# Side-chain requirements of a minibinder against a bacterial CHRD domain

A proline, the first of a pair following a glycine-rich stretch of loop, marks the binding site on this bacterial CHRD domain-containing protein. The binder was a helical protein of 64 residues. All structures and effects on binding described here were inferred by computation, and none was observed in an experiment.

Target sequence: MSIKSVLLAAAIAATATVPATAQYGGRMLSADLRGNAEVPGPGKLDASGSATVRINPGQNRLCYTLSSMRIPRATIAHIHSGRAGVAGPPVVTLRAPSNGRIAECVPVARTLARAMLTNPRAFYVNIHSEAFPTGAVRGQLRR

Starting binder: SPERERLRRAARELIERIIRRGEEAGTPLSPEAVAGFYAFALDEGPDPERALERLLEFLEQVDA

Backbone model:
Amino acid sequence: MSIKSVLLAAAIAATATVPATAQYGGRMLSADLRGNAEVPGPGKLDASGSATVRINPGQNRLCYTLSSMRIPRATIAHIHSGRAGVAGPPVVTLRAPSNGRIAECVPVARTLARAMLTNPRAFYVNIHSEAFPTGAVRGQLRR
Amino acid sequence: SPERERLRRAARELIERIIRRGEEAGTPLSPEAVAGFYAFALDEGPDPERALERLLEFLEQVDA
Repeated sequence: MSIKSVLLAAAIAATATVPATAQYGGRMLSADLRGNAEVPGPGKLDASGSATVRINPGQNRLCYTLSSMRIPRATIAHIHSGRAGVAGPPVVTLRAPSNGRIAECVPVARTLARAMLTNPRAFYVNIHSEAFPTGAVRGQLRR
Repeated sequence: SPERERLRRAARELIERIIRRGEEAGTPLSPEAVAGFYAFALDEGPDPERALERLLEFLEQVDA
């Protein structure tokens, strides 16, 4: 086994470790993203993703990690207001995971932060792409 | 139709209220988010009555 193989494994492990934003205070929500959850749909049926969303209402801050598989040319992501099975308005703009993963913090109004923490299933995360402008994958927020 | 136009005006008024709430909270909506609300309510939504219901539900979530 070459030394280069060991170095590649270490680099992958470093990129897969906890992002700095996920360890910072607040309450955590997550979502499993699937193409068959999109409305109008379906999205991309062989694609998947996940979201971790950490919300600190006292600091007006939302920090997120998005990961994706098989979503080429992802353009933008959102948190939307909407229960499962309905399409609703975007309420937080997120950056698309152009290389399969993104982590970032954005400001969030305290009332929206509390609404998401109080009733997370009333909100969903999705990722858009050039081929799926209304959304490639979607999942409801949950504790 | 006159009913459709009335519902569209109501949706615009709700979106303007949502925008003002973001400004008052110190976290204004980005231009992309504003465009998303208008596209949802007026251009891409399935019908104006359902769009109003979703906007009202959102306001209820954030007005608590």

In the starting model, Phe37 and Phe40 of the binder's second helix lay against that proline, the target's Pro89. The third helix contributed Arg54, Glu57, Phe58, Gln61 and Val62, while Thr27 reached the target from a loop. Each trial altered the running best, initially this design, and was compared with it.

## 1. Phe37→Trp

Phe37→Trp amounted to a predicted downgrade in binding. The binder's phenylalanine had rested on the target's Pro89, a favorable pairing of aromatic and proline rings. With tryptophan, the complex could not be modelled reliably. The larger indole may have been a poor fit for the space, despite being aromatic.

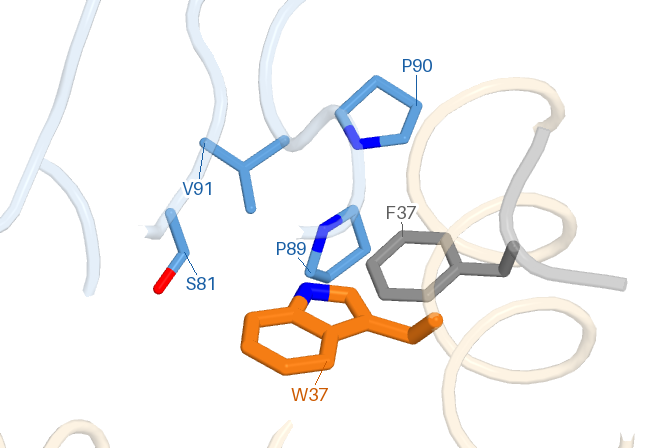
Phe37→Trp near the target's Ser81, Pro89, Pro90 and Val91, with the old side chain in gray, the new one in orange and target residues in blue. The close-ups each come from a single predicted structure, whose polar contacts are dashed; the text follows the consensus of the predictions, so the two can differ.

## 2. Glu44→Tyr

When Glu44→Tyr was introduced, the computed verdict was impaired binding. This glutamate, in the binder's second helix, had no persistent contact with the target, yet the variant's placement became uncertain. The contacts did not explain the loss.

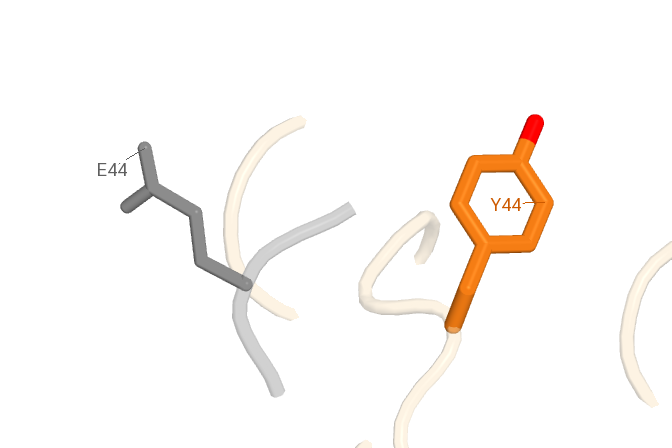
Glu44→Tyr overlaid on the earlier pose, with no target residue near enough to be drawn.

## 3. Phe58→Asp

The Phe58→Asp variant was predicted to be a worse binder than the running best. The binder's ring had covered the target's strand residues Ser81 and Val91, and no dependable complex emerged without it. A short, charged side chain probably could not replace that nonpolar surface and would be costly to bury.

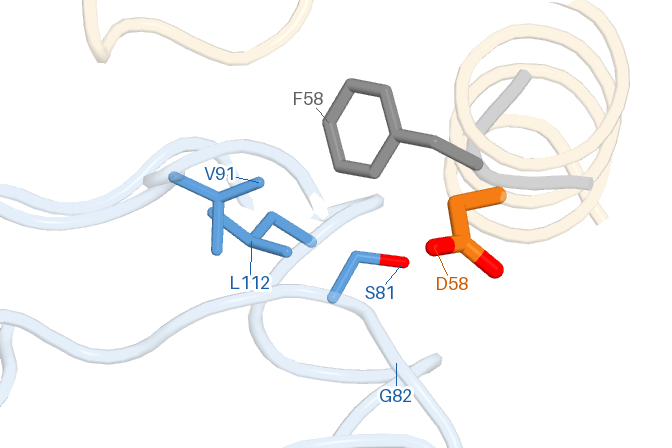
Phe58→Asp overlaid on the earlier pose, beside the target's Ser81, Gly82, Val91 and Leu112.

## 4. Leu55→Met

Leu55→Met counted as a step down in predicted binding. This leucine of the binder's third helix only grazed the target's Pro89, but methionine left the binding mode unresolved. So faint a contact explained little, although leucine's branched shape may have helped support the binder's own helices.

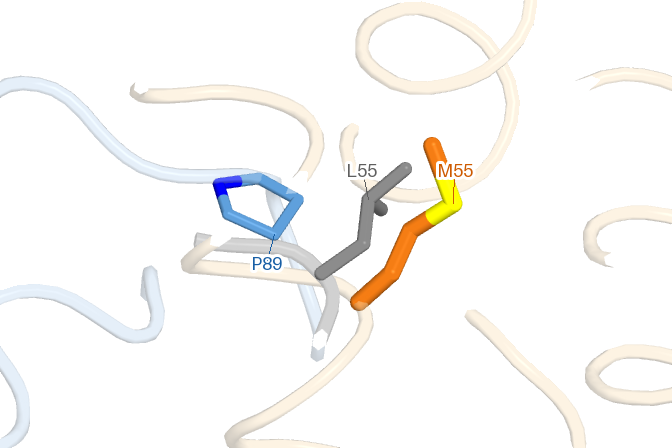
Leu55→Met overlaid on the earlier pose, near the target's Pro89.

## 5. Ala25→Gly

With Ala25→Gly in place, modelled binding was impaired. The alanine, in the binder's first helix, had brushed the target's Ala109, and the variant had no well-defined position on the target. Glycine removes a methyl group and tends to loosen helices, either of which could have mattered.

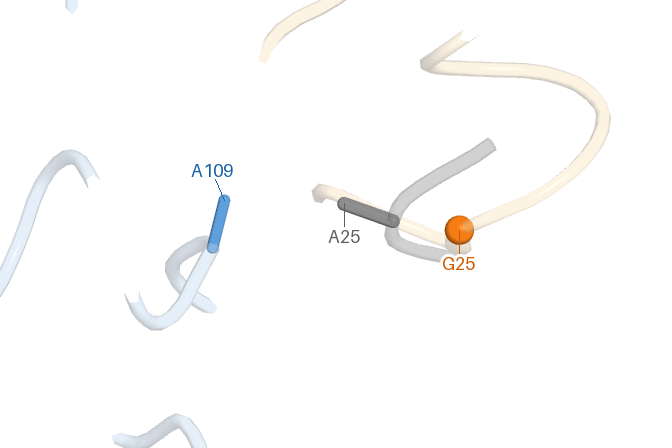
Ala25→Gly overlaid on the earlier pose, near the target's Ala109.

## 6. Leu55→Gly

The Leu55→Gly variant was expected to bind less well than the running best. Glycine removed the side chain that had skimmed the target's Pro89, and the model settled on no clear arrangement. Since methionine had also fared worse, the position seemed to need leucine's shape as well as nonpolar bulk.

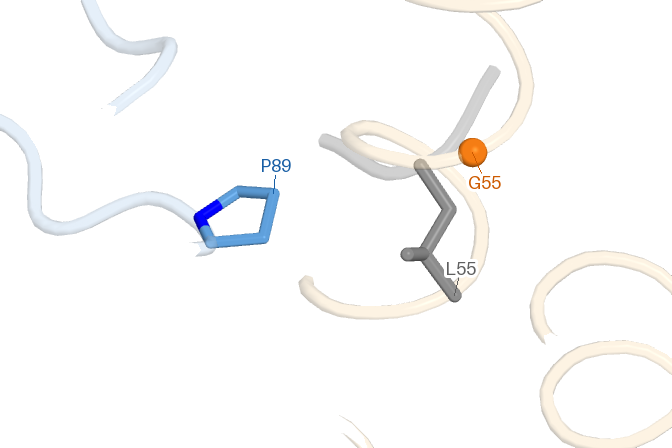
Leu55→Gly overlaid on the earlier pose, near the target's Pro89.

## 7. Phe58→Val

Phe58→Val represented a downgrade in computed binding. Valine preserved nonpolar character where the binder met the target's Ser81 and Val91, but gave no trustworthy complex. Together with the aspartate result, this suggested that the ring's reach and breadth mattered.

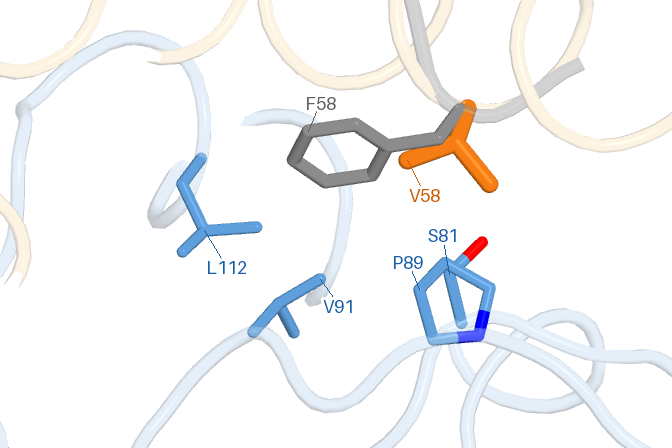
Phe58→Val overlaid on the earlier pose, beside the target's Ser81, Pro89, Val91 and Leu112.

## 8. Gly36→Ala

Once Gly36→Ala was made, the prediction was for weaker binding. The glycine, in the binder's second helix, had lightly touched the target's Pro90, whereas the variant could not be placed with certainty. Alanine usually stabilizes helices, but here its methyl may have obstructed a close approach to the target's loop.

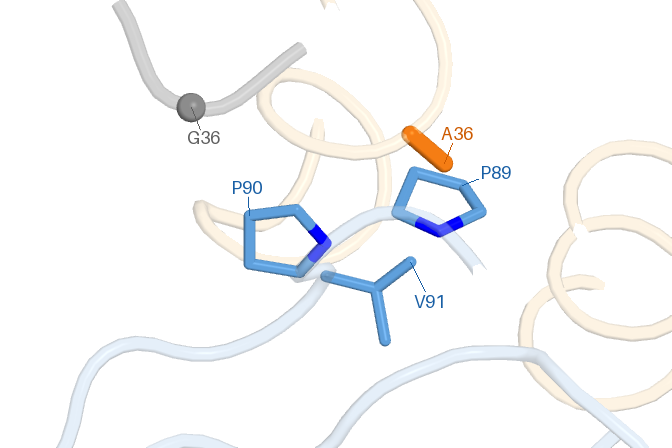
Gly36→Ala overlaid on the earlier pose, beside the target's Pro89, Pro90 and Val91.

## 9. Phe40→His

The Phe40→His variant was a poorer predicted binder than the running best. The binder's phenylalanine had lain across the target's Gly88 and Pro89, and histidine yielded no convincing docking. Glycine leaves the backbone open to a flat ring, and the smaller, more polar imidazole probably covered this patch less well.

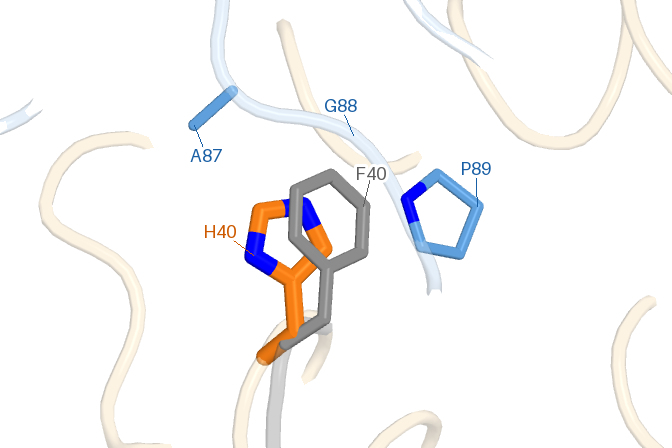
Phe40→His overlaid on the earlier pose, beside the target's Ala87, Gly88 and Pro89.

## 10. Thr27→Ile

Thr27→Ile came out as a loss in predicted binding. The binder's threonine had contacted the target's Val108 and Ala109 and hydrogen-bonded to the Ala109 backbone. Isoleucine, which left the complex ill-defined, retains the branching but lacks the hydroxyl, suggesting that this loop position needed a hydrogen-bonding group.

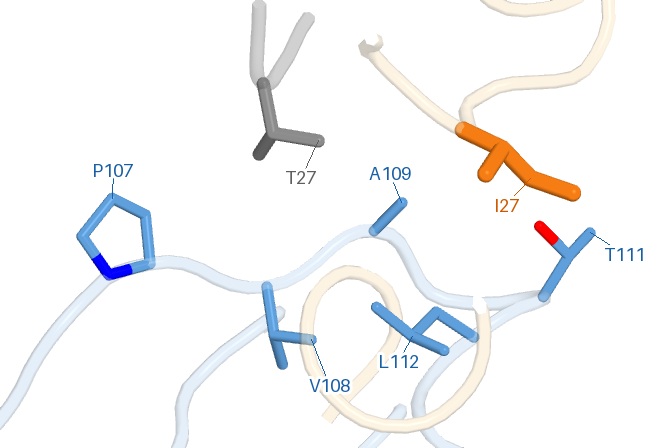
Thr27→Ile overlaid on the earlier pose, beside the target's Val108, Ala109, Thr111 and Leu112.

## 11. Gln61→Glu

When Gln61→Glu was introduced, the modelled verdict was impairment. The binder's glutamine had leaned on the target's Phe123, and glutamate produced no secure binding mode. The two side chains are nearly the same shape, so a negative charge beside the aromatic ring was the likely problem. None of the changes so far was retained.

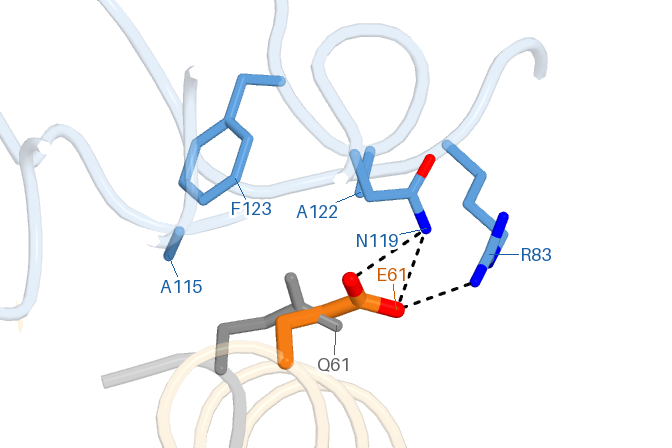
Gln61→Glu among the target's Arg83, Ala115, Asn119, Ala122 and Phe123.

## 12. Gly22→Met/Gln61→Leu

The Gly22→Met/Gln61→Leu variant was predicted to be a far better binder, and it became the running best. In the binder's first helix, Met22 met the target's Thr111, where glycine had made no lasting contact. Leu61 kept the contact with the target's Phe123 and added Asn119 and Ala122.

The binder also shifted. Its Thr27 gained contact with the target's Arg110 and a hydrogen bond to Thr111, and its Ala33 reached Val91, while its Val62 left Leu112. Leucine plausibly suited the largely nonpolar patch, and methionine may have steadied the first helix, but neither was tested alone, so credit belonged to the pair.

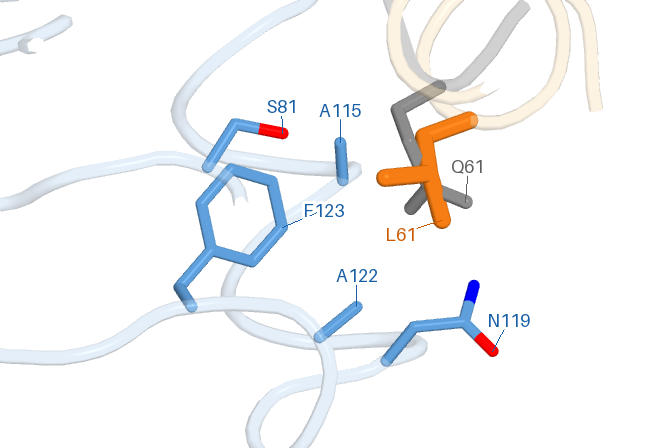
Gln61→Leu among the target's Ser81, Ala115, Asn119, Ala122 and Phe123.

## 13. Arg54→Lys/Leu61→Lys

Arg54→Lys/Leu61→Lys amounted to a large predicted downgrade. The binder's Arg54 had lain along the target's Val86 and Gly88, and its Leu61 against Asn119, Ala122 and Phe123. The double variant could not be reliably positioned. Lysine lacks arginine's flat guanidinium group and would bring charge to leucine's patch, so either change could have been responsible.

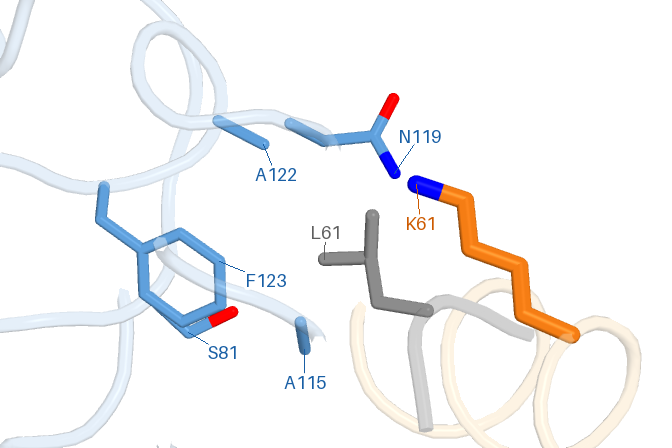
Leu61→Lys overlaid on the earlier pose, among the target's Ala115, Asn119, Ala122 and Phe123.

## 14. Thr27→Gln/Leu61→Arg

With Thr27→Gln/Leu61→Arg, the computed verdict was severe impairment, and no credible complex was obtained. Glutamine may have been too long to reproduce threonine's hydrogen bond to the target's Thr111, while arginine again put charge at the position facing Phe123. The effects could not be separated, although every variant charged at binder position 61 had fared worse.

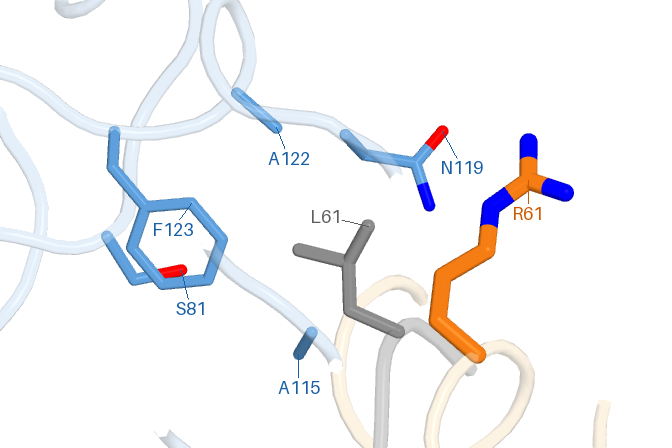
Leu61→Arg overlaid on the earlier pose, among the target's Ala115, Asn119, Ala122 and Phe123.

## 15. Glu44→Tyr

The Glu44→Tyr variant, now built on the Met22/Leu61 design, was a far worse predicted binder than the running best. Neither side chain made sustained contact with the target, but the binder moved. Its Thr27 lost the hydrogen bond to the target's Thr111, its Ala33 left Val91, and its Leu61 left Asn119. The damage thus appeared indirect, and the cause of the movement was unclear.

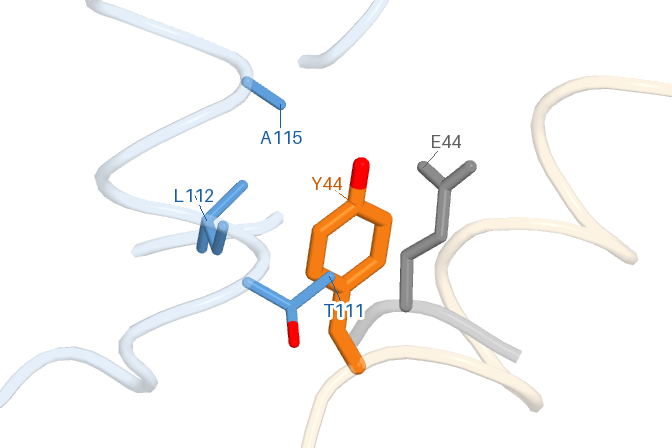
Glu44→Tyr with the old binder overlaid on the new pose, shown with the target's Thr111, Leu112 and Ala115.

## 16. Thr27→Asp

Thr27→Asp represented an upgrade in predicted binding and was carried forward. Aspartate kept threonine's contacts with the target's Ala109 and Arg110 and its hydrogen bond to Thr111, and added hydrogen bonds to the backbone of Arg110 and Thr111. The binder's Met22 meanwhile drew back from Thr111.

These target residues begin a helix, where backbone NH groups lack partners within the helix itself. A short carboxylate is well suited to capping them, which would explain the gain and fit the poorer results with nonpolar isoleucine and, less directly, the longer glutamine.

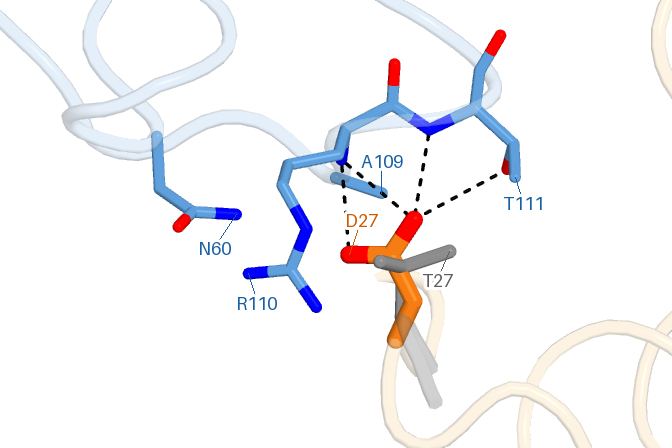
Thr27→Asp beside the target's Asn60, Ala109, Arg110 and Thr111.

## 17. Met22→Thr/Arg54→Tyr

When Met22→Thr/Arg54→Tyr was introduced, modelled binding fell sharply, and the binder's placement became doubtful. Its Met22 had only skimmed the target's Ala109, Thr111 and Leu112, whereas its Arg54 had rested on Val86 and Gly88. Threonine is less favorable in a helix, and a rigid tyrosine may have fitted the target's loop poorly, but the paired changes left the cause open.

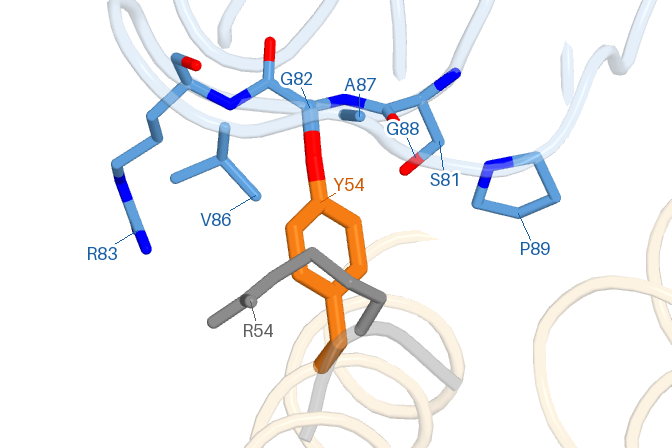
Arg54→Tyr beside the target's Arg83, Val86, Ala87, Gly88 and Pro89.

## What the predictions favored

The best design overall came from trial 16 and carried Gly22→Met/Thr27→Asp/Gln61→Leu. Its predicted binding was far better than that of the start, and its interface was modelled with confidence.

Final binder: SPERERLRRAARELIERIIRRMEEAGDPLSPEAVAGFYAFALDEGPDPERALERLLEFLELVDA

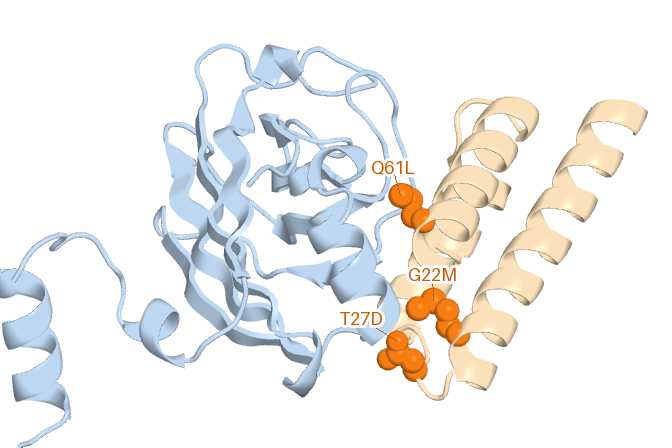
The final complex, with the target in pale blue, the binder in pale orange and side chains differing from the start as orange spheres.

The predictions favored a largely nonpolar binder face with a polar anchor. Phenylalanine was preferred at binder position 37 against the target's Pro89 and Val91, at 40 against Ala87 to Pro89, and at 58 against Val91 and Leu112, with the binder's Ala33 also meeting Val91. The anchor was a short hydrogen-bonding side chain at position 27, best of all aspartate, capping the target's helix at Arg110 and Thr111. Leucine at 61, facing the target's Asn119, Ala122 and Phe123, was favored together with methionine at 22. Arginine remained at 54, along the target's Val86 and Gly88, although its replacements were never tested alone.

The models disfavored charge at binder position 61, a nonpolar side chain at 27, a larger ring at 37, and smaller or more polar substitutes at 40 and 58. They also favored keeping the binder's Ala25, Gly36, Glu44 and Leu55, where changes weakened predicted binding despite little or no direct contact with the target.